Biochemist: The target is a winged helix-turn-helix transcriptional regulator from Bacillus: MTDIYRALADPHRRRILQMLSQHERTQSDLVAAFPISQPAIKKHIAILKEEELIEERRQGKFVFYRLNEKVYQYHFEKLKHEMELVLDDKLGRLKNYLEKGE

The starting nanobody, numbered sequentially along its chain, is: QVQLQESGGGLVQAGGSLRLSCAASGNFSRIGSMGWYRQAPGKERELVAGIISDGFTSYADSVKGRFTISRDNAKNTVYLQMNSLKPEDTAVYYCAVKALLSPDPPEVYEYWGQGTQVTVSS

Structural biologist: All structures and binding outcomes here are computer predictions, not measurements.

Biochemist: Does the R30G+F56L+D104L variant still hold onto the target as well as before?

Structural biologist: No, it is predicted to hold on less well. In the starting binder, Arg30 forms a salt bridge with target Asp29, Phe56 rests against target Arg15, and Asp104 against target Phe62. The variant has no reliable pose, so the blame can't be divided.

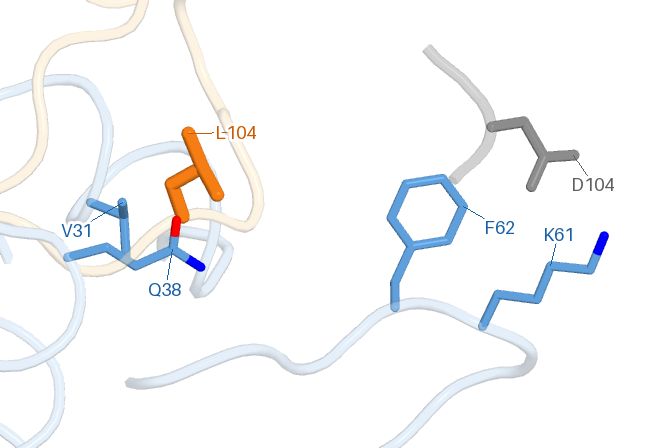
D104L overlaid on the parent's pose, with the old side chain gray, the new one orange, and target Val31, Gln38, Lys61 and Phe62 blue. Dashes in these pictures mark polar contacts in a single prediction; the text goes by what most predictions agree on, which may be fewer bonds.

Biochemist: How does G50R compare with the parent sequence in affinity?

Structural biologist: Its predicted affinity falls short. Binder Gly50, in CDR2, just grazes target Pro35. The arginine variant can't be placed confidently, but a long, charged side chain may crowd that ring.

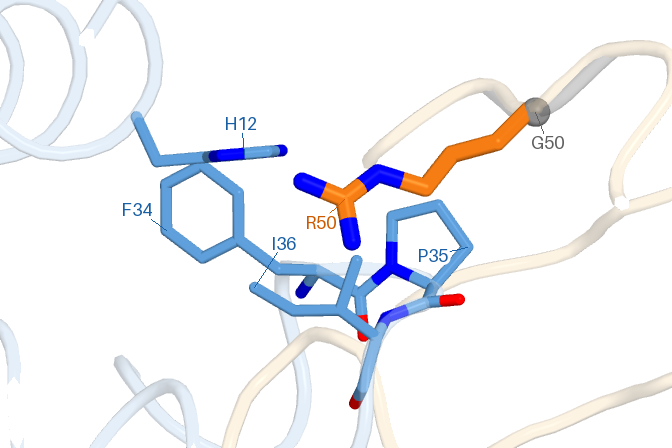
G50R overlaid on the parent's pose, near target His12, Phe34 and Pro35.

Biochemist: Is R30Y+S33D+G50M worth synthesizing if my goal is tighter binding?

Structural biologist: No, it is expected to bind worse. The binder gives up Arg30, the tiny Gly50, and CDR1's Ser33, whose hydroxyl hydrogen-bonds to the backbone of target Ala32 and Phe34. No dependable pose emerges, and any of these edits could be responsible.

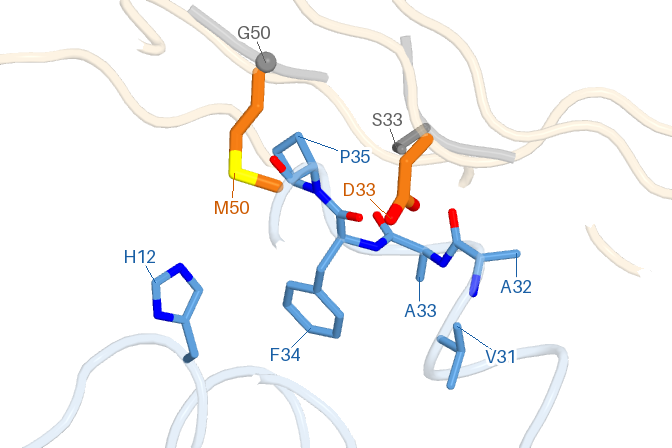
S33D and G50M overlaid on the parent's pose, near target Ala32, Phe34 and Pro35.

Biochemist: Might R30S+I52A+V108A bind more poorly?

Structural biologist: No, predicted binding is similar, and the parent sequence stays. Binder Ser30 loses the salt bridge, Ala52 only brushes target Ala33, and Ala108 keeps target Ala32 but lets go of Ser28 and Val31. Binder Leu47 also leaves target Pro35. Meanwhile, binder Phe56 gains target Pro11, His12 and Phe34, which may compensate.

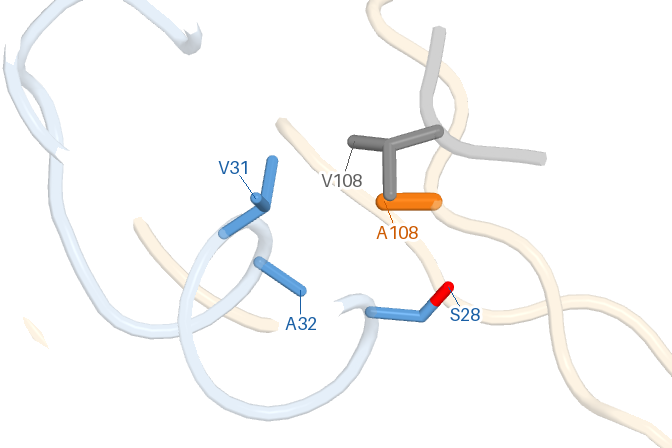
V108A beside target Ser28, Val31 and Ala32.

Biochemist: Does S29R+I52A+F56W hold on as well as the parent sequence?

Structural biologist: Yes, and even better in the prediction, so it becomes the parent sequence. Where binder Phe56 meets only target Arg15, Trp56 spreads across Pro11, His12, Arg15 and Phe34. Binder position 29 makes no lasting contact either way, and Ala52 hardly reaches target Ala33. The broader ring is a plausible cause, though it isn't tested alone.

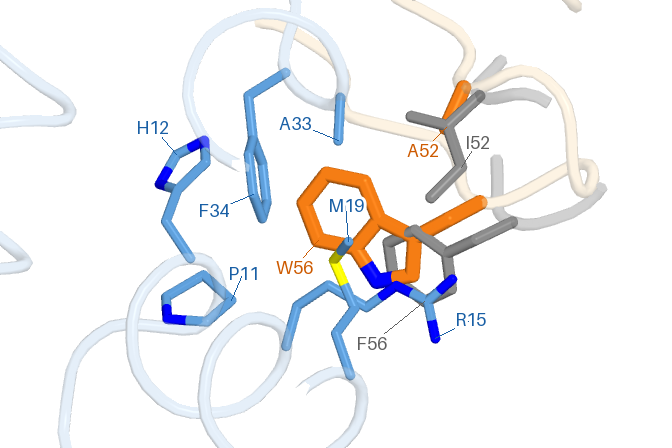
F56W and I52A with target Pro11, His12, Arg15, Ala33 and Phe34.

Biochemist: Where does G50K stand against this parent sequence?

Structural biologist: Far below it in predicted affinity. No trustworthy pose is found. Like arginine, lysine may be too long for the spot where binder Gly50 approaches target Pro35.

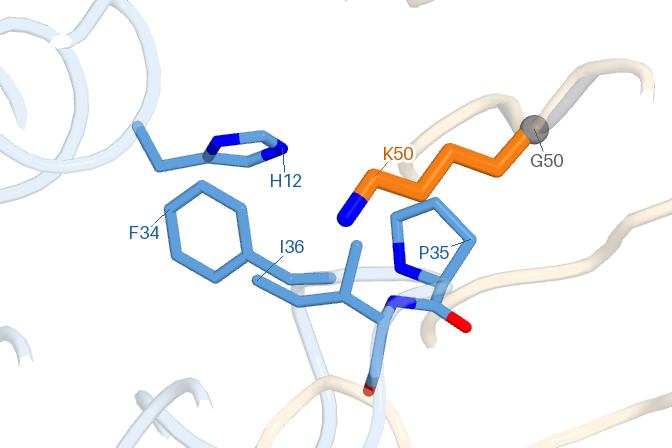
G50K overlaid on the parent's pose, near target His12, Phe34 and Pro35.

Biochemist: Is K98L worth making for tighter binding?

Structural biologist: No, weaker binding is predicted. Binder Lys98, in CDR3, hydrogen-bonds to the backbone of target Val31, Phe34 and Ile36. Leucine keeps the packing against target Ala32 but loses those bonds. Lysine's ammonium group probably suits the carbonyls exposed where the target's helix gives way to a loop.

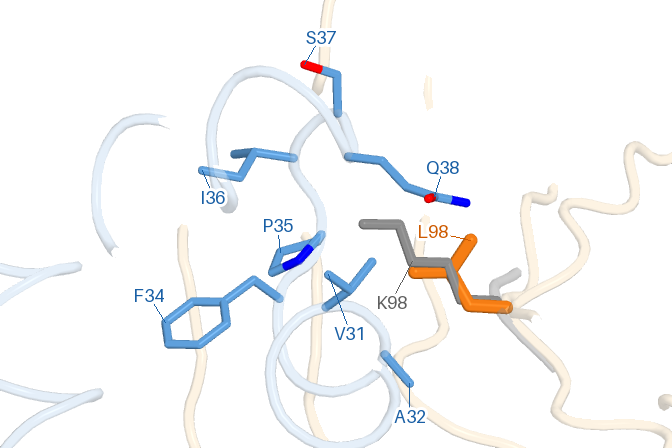
K98L with target Val31, Ala32, Phe34 and Ile36.

Biochemist: Should I expect I51F+W56Y+K98F to bind more poorly?

Structural biologist: Yes, much poorer binding is expected. Phenylalanine cannot make binder Lys98's hydrogen bonds, and tyrosine offers less surface than Trp56, while binder Ile51 has no stable contact to lose. Without a reliable pose, these explanations remain inferences.

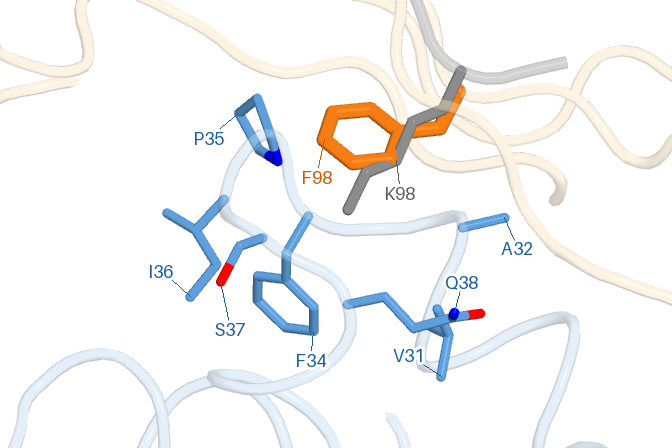
K98F with target Val31, Ala32, Phe34 and Ile36.

Biochemist: Does G50L keep the parent sequence's grip?

Structural biologist: No, its modelled grip is far weaker. The pose is uncertain, but leucine is uncharged, which suggests that bulk alone causes trouble beside target Pro35.

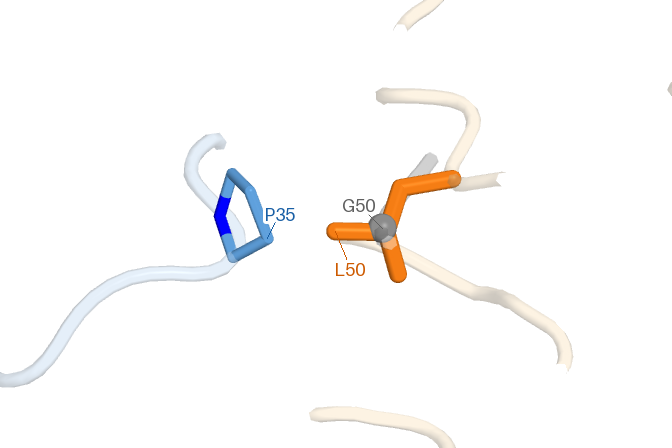
G50L beside target Pro35.

Biochemist: How does V108Y compare in affinity?

Structural biologist: It is predicted to fall far short of the parent sequence. Binder Val108, in CDR3, sits against the target helix at Ser28, Val31 and Ala32. Tyrosine may be too large for that seat, although the variant gives no convincing pose to check.

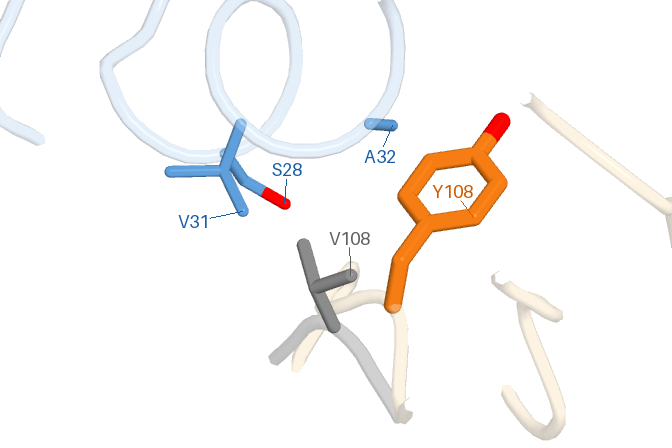
V108Y beside target Ser28, Val31 and Ala32.

Biochemist: Would I51L+P105S+P106Q be worth synthesizing?

Structural biologist: Likely yes; predicted binding improves, making this the parent sequence. Binder Leu51 now grazes target Pro35, binder Ala52 meets target Phe34, and binder Ser53 gains packing and a backbone hydrogen bond with target Ala33. Binder position 105 has no steady contact before or after, while Gln106 keeps target Phe62 but loses the bond to target Ser28. The CDR2 gains may outweigh that loss.

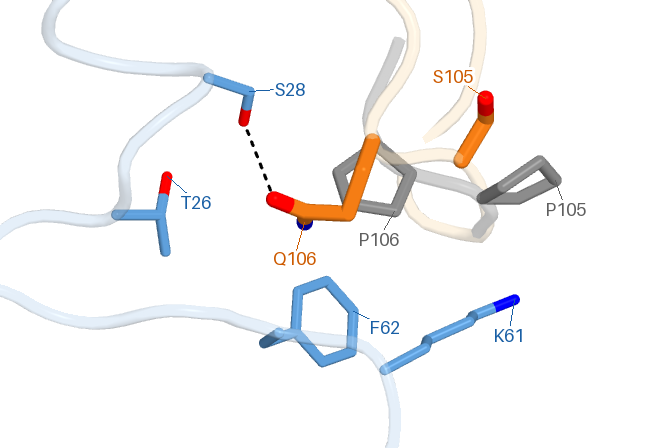
P106Q and P105S with target Ser28, Lys61 and Phe62.

Biochemist: Might W56M+L100N+Q106N weaken binding?

Structural biologist: Yes, a large drop is predicted. The binder loses Trp56's broad ring, Leu100's nonpolar side chain against target Ala32, and some of Gln106's reach toward target Phe62. Reduced packing is a reasonable guess, but no firm pose separates the effects.

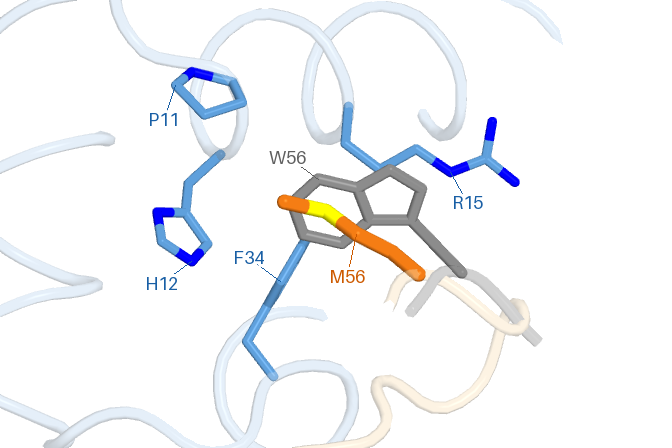
W56M with target Pro11, His12, Arg15 and Phe34.

Biochemist: Does S33D hold on as well as before?

Structural biologist: No, it is modelled to hold on less well. Binder Asp33 keeps the main-chain bond to target Ala32 but loses serine's side-chain bonds to target Ala32 and Phe34. Binder Ala52 and Ser53 lose their contacts too. A negative charge probably sits poorly near backbone carbonyls.

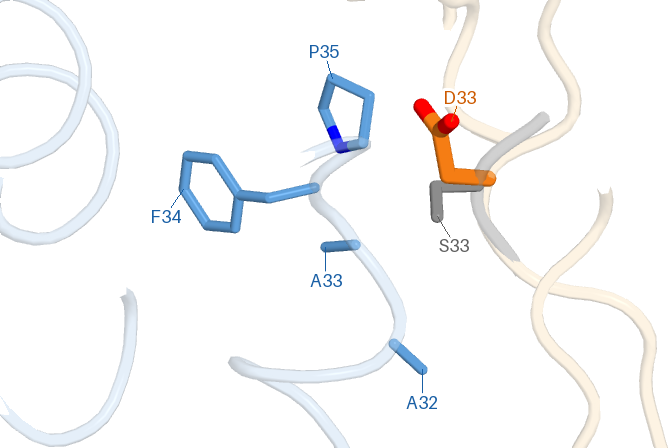
S33D with target Ala32, Ala33, Phe34 and Pro35.

Biochemist: How does L51I+S53L+W56L measure up to the parent sequence?

Structural biologist: Its computed affinity is far lower. Binder Leu56 retains only Arg15 from tryptophan's target patch, and binder Leu53 keeps its backbone bond to target Ala33 without the packing. Binder Ile51 still grazes target Pro35, but binder Leu47, Ala52 and Asp54 lose target Pro35, Phe34 and Met19, respectively. The whole CDR2 side appears to loosen.

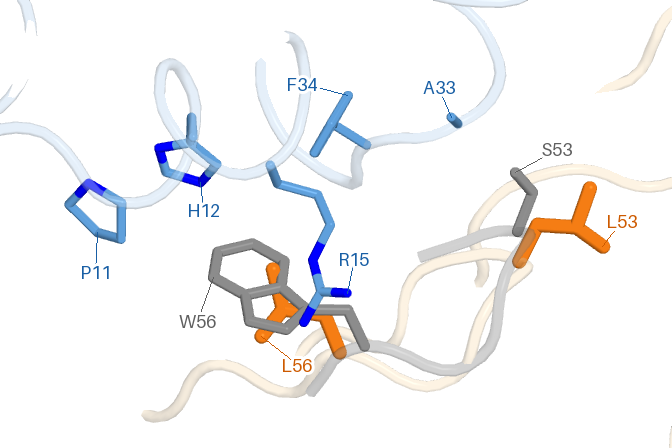
W56L and S53L with target Pro11, His12, Arg15, Ala33 and Phe34.

Biochemist: Is G50L worth making on the current parent sequence?

Structural biologist: No, it is again predicted to bind far worse. Binder Leu50 now presses against target Pro35, which glycine only skims, but the binder's framework Leu47 loses its own contact there. The added bulk seems to displace existing packing, though that swap hardly explains so large a drop.

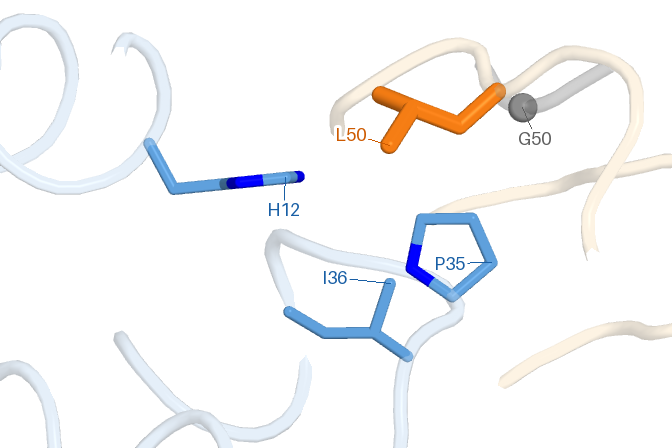
G50L with target His12, Pro35 and Ile36.

Biochemist: Might Q106P be expected to bind more poorly?

Structural biologist: No, it is expected to bind better, and becomes the parent sequence. Restoring binder Pro106 recovers the backbone hydrogen bond to target Ser28 and adds target Lys61 to the Phe62 contact. Proline's rigidity probably holds CDR3 in a suitable shape.

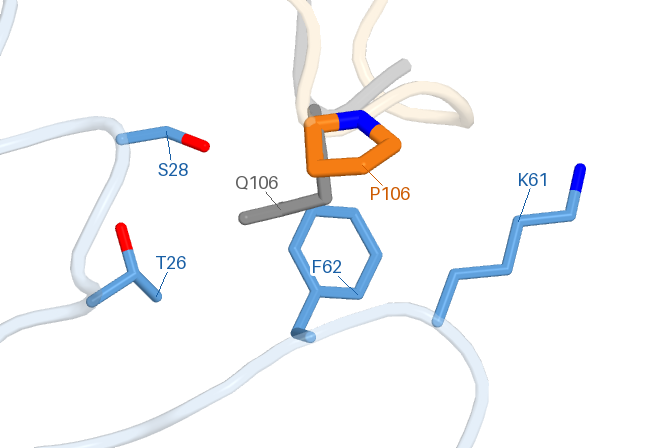
Q106P with target Ser28, Lys61 and Phe62.

Biochemist: Does S58E still hold onto the target as well?

Structural biologist: Yes, about as well in the prediction, so the parent sequence stays. Unlike serine, binder Glu58 reaches the target, hydrogen-bonding to His12 and touching Pro35. Binder Ala52 and Ser53 lose their packing, however, which may cancel the gain.

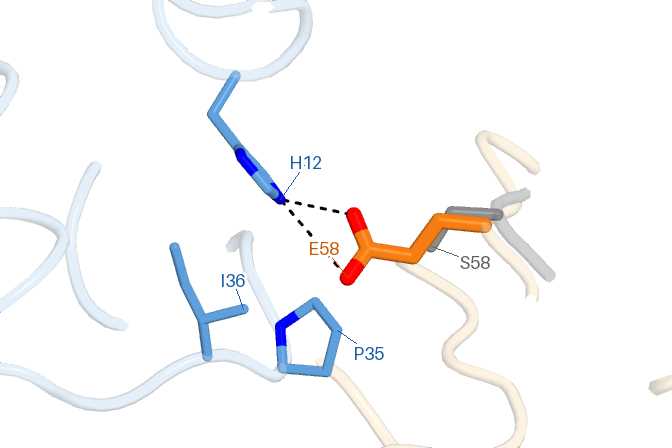
S58E with target His12, Pro35 and Ile36.

Biochemist: How does P106G compare with the parent sequence?

Structural biologist: It falls far short in predicted affinity. Binder Pro106 engages target Ser28, Lys61 and Phe62, whereas the glycine variant can't be placed reliably. Removing the ring likely costs both packing and loop stiffness.

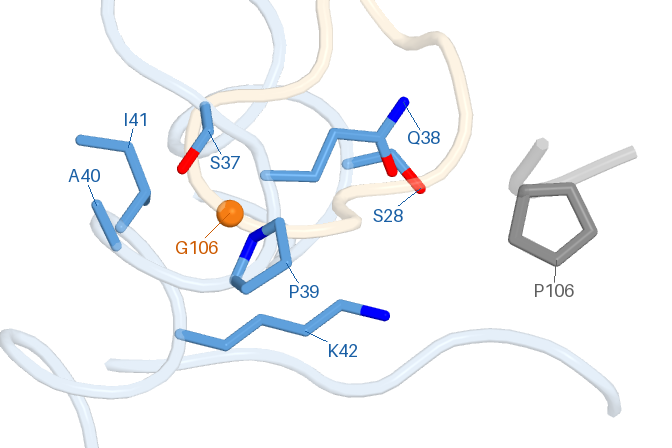
P106G overlaid on the parent's pose, with target Ser28, Gln38 and Pro39.

Biochemist: Is S33Y worth synthesizing for tighter binding?

Structural biologist: Likely yes; it is predicted to bind better and is kept. Binder Tyr33 preserves the main-chain bond to target Ala32 and the packing against Ala33, Phe34 and Pro35. Yet serine's side-chain bonds disappear, as do the hydrogen bonds from binder Tyr37 and Ser53 and the packing from Ala52. The contacts don't explain this gain.

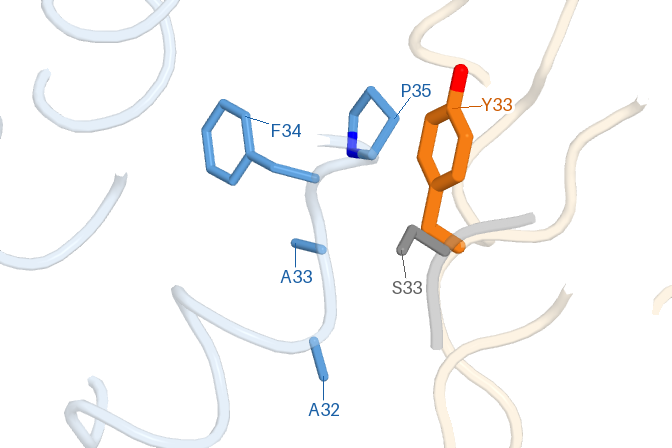
S33Y with target Ala32, Ala33, Phe34 and Pro35.

Biochemist: Which design comes out best overall?

Structural biologist: The one carrying S29R+S33Y+I51L+I52A+F56W+P105S. It is predicted to bind far better than the start, with moderate confidence in its interface: QVQLQESGGGLVQAGGSLRLSCAASGNFRRIGYMGWYRQAPGKERELVAGLASDGWTSYADSVKGRFTISRDNAKNTVYLQMNSLKPEDTAVYYCAVKALLSPDSPEVYEYWGQGTQVTVSS

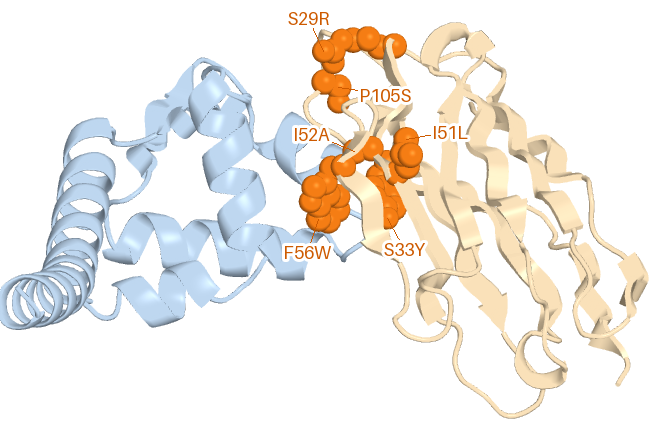
The final complex, with the target pale blue, the binder pale orange, and side chains that differ from the start as orange spheres.

Biochemist: What does this target want from a binder?

Structural biologist: The predictions favor a close fit around the target's helix and loop from Ser28 to Ile36. On the binder, that means Lys98 donating hydrogen bonds to the target backbone, rigid Pro106 by target Ser28, Lys61 and Phe62, and a compact residue such as valine at 108. Binder position 33 does best with tyrosine. Tryptophan appears to suit 56, against target Arg15, Phe34 and Pro35, though that evidence comes from combined edits.

Binder Leu47 and Leu100 add nonpolar packing, and Arg30 and Asp54 form salt bridges with target Asp29 and Arg15, but none is tested alone. The predictions disfavor aspartate at binder position 33, hydrophobic replacements at 98, glycine at 106, tyrosine at 108, and any bulky side chain in place of Gly50.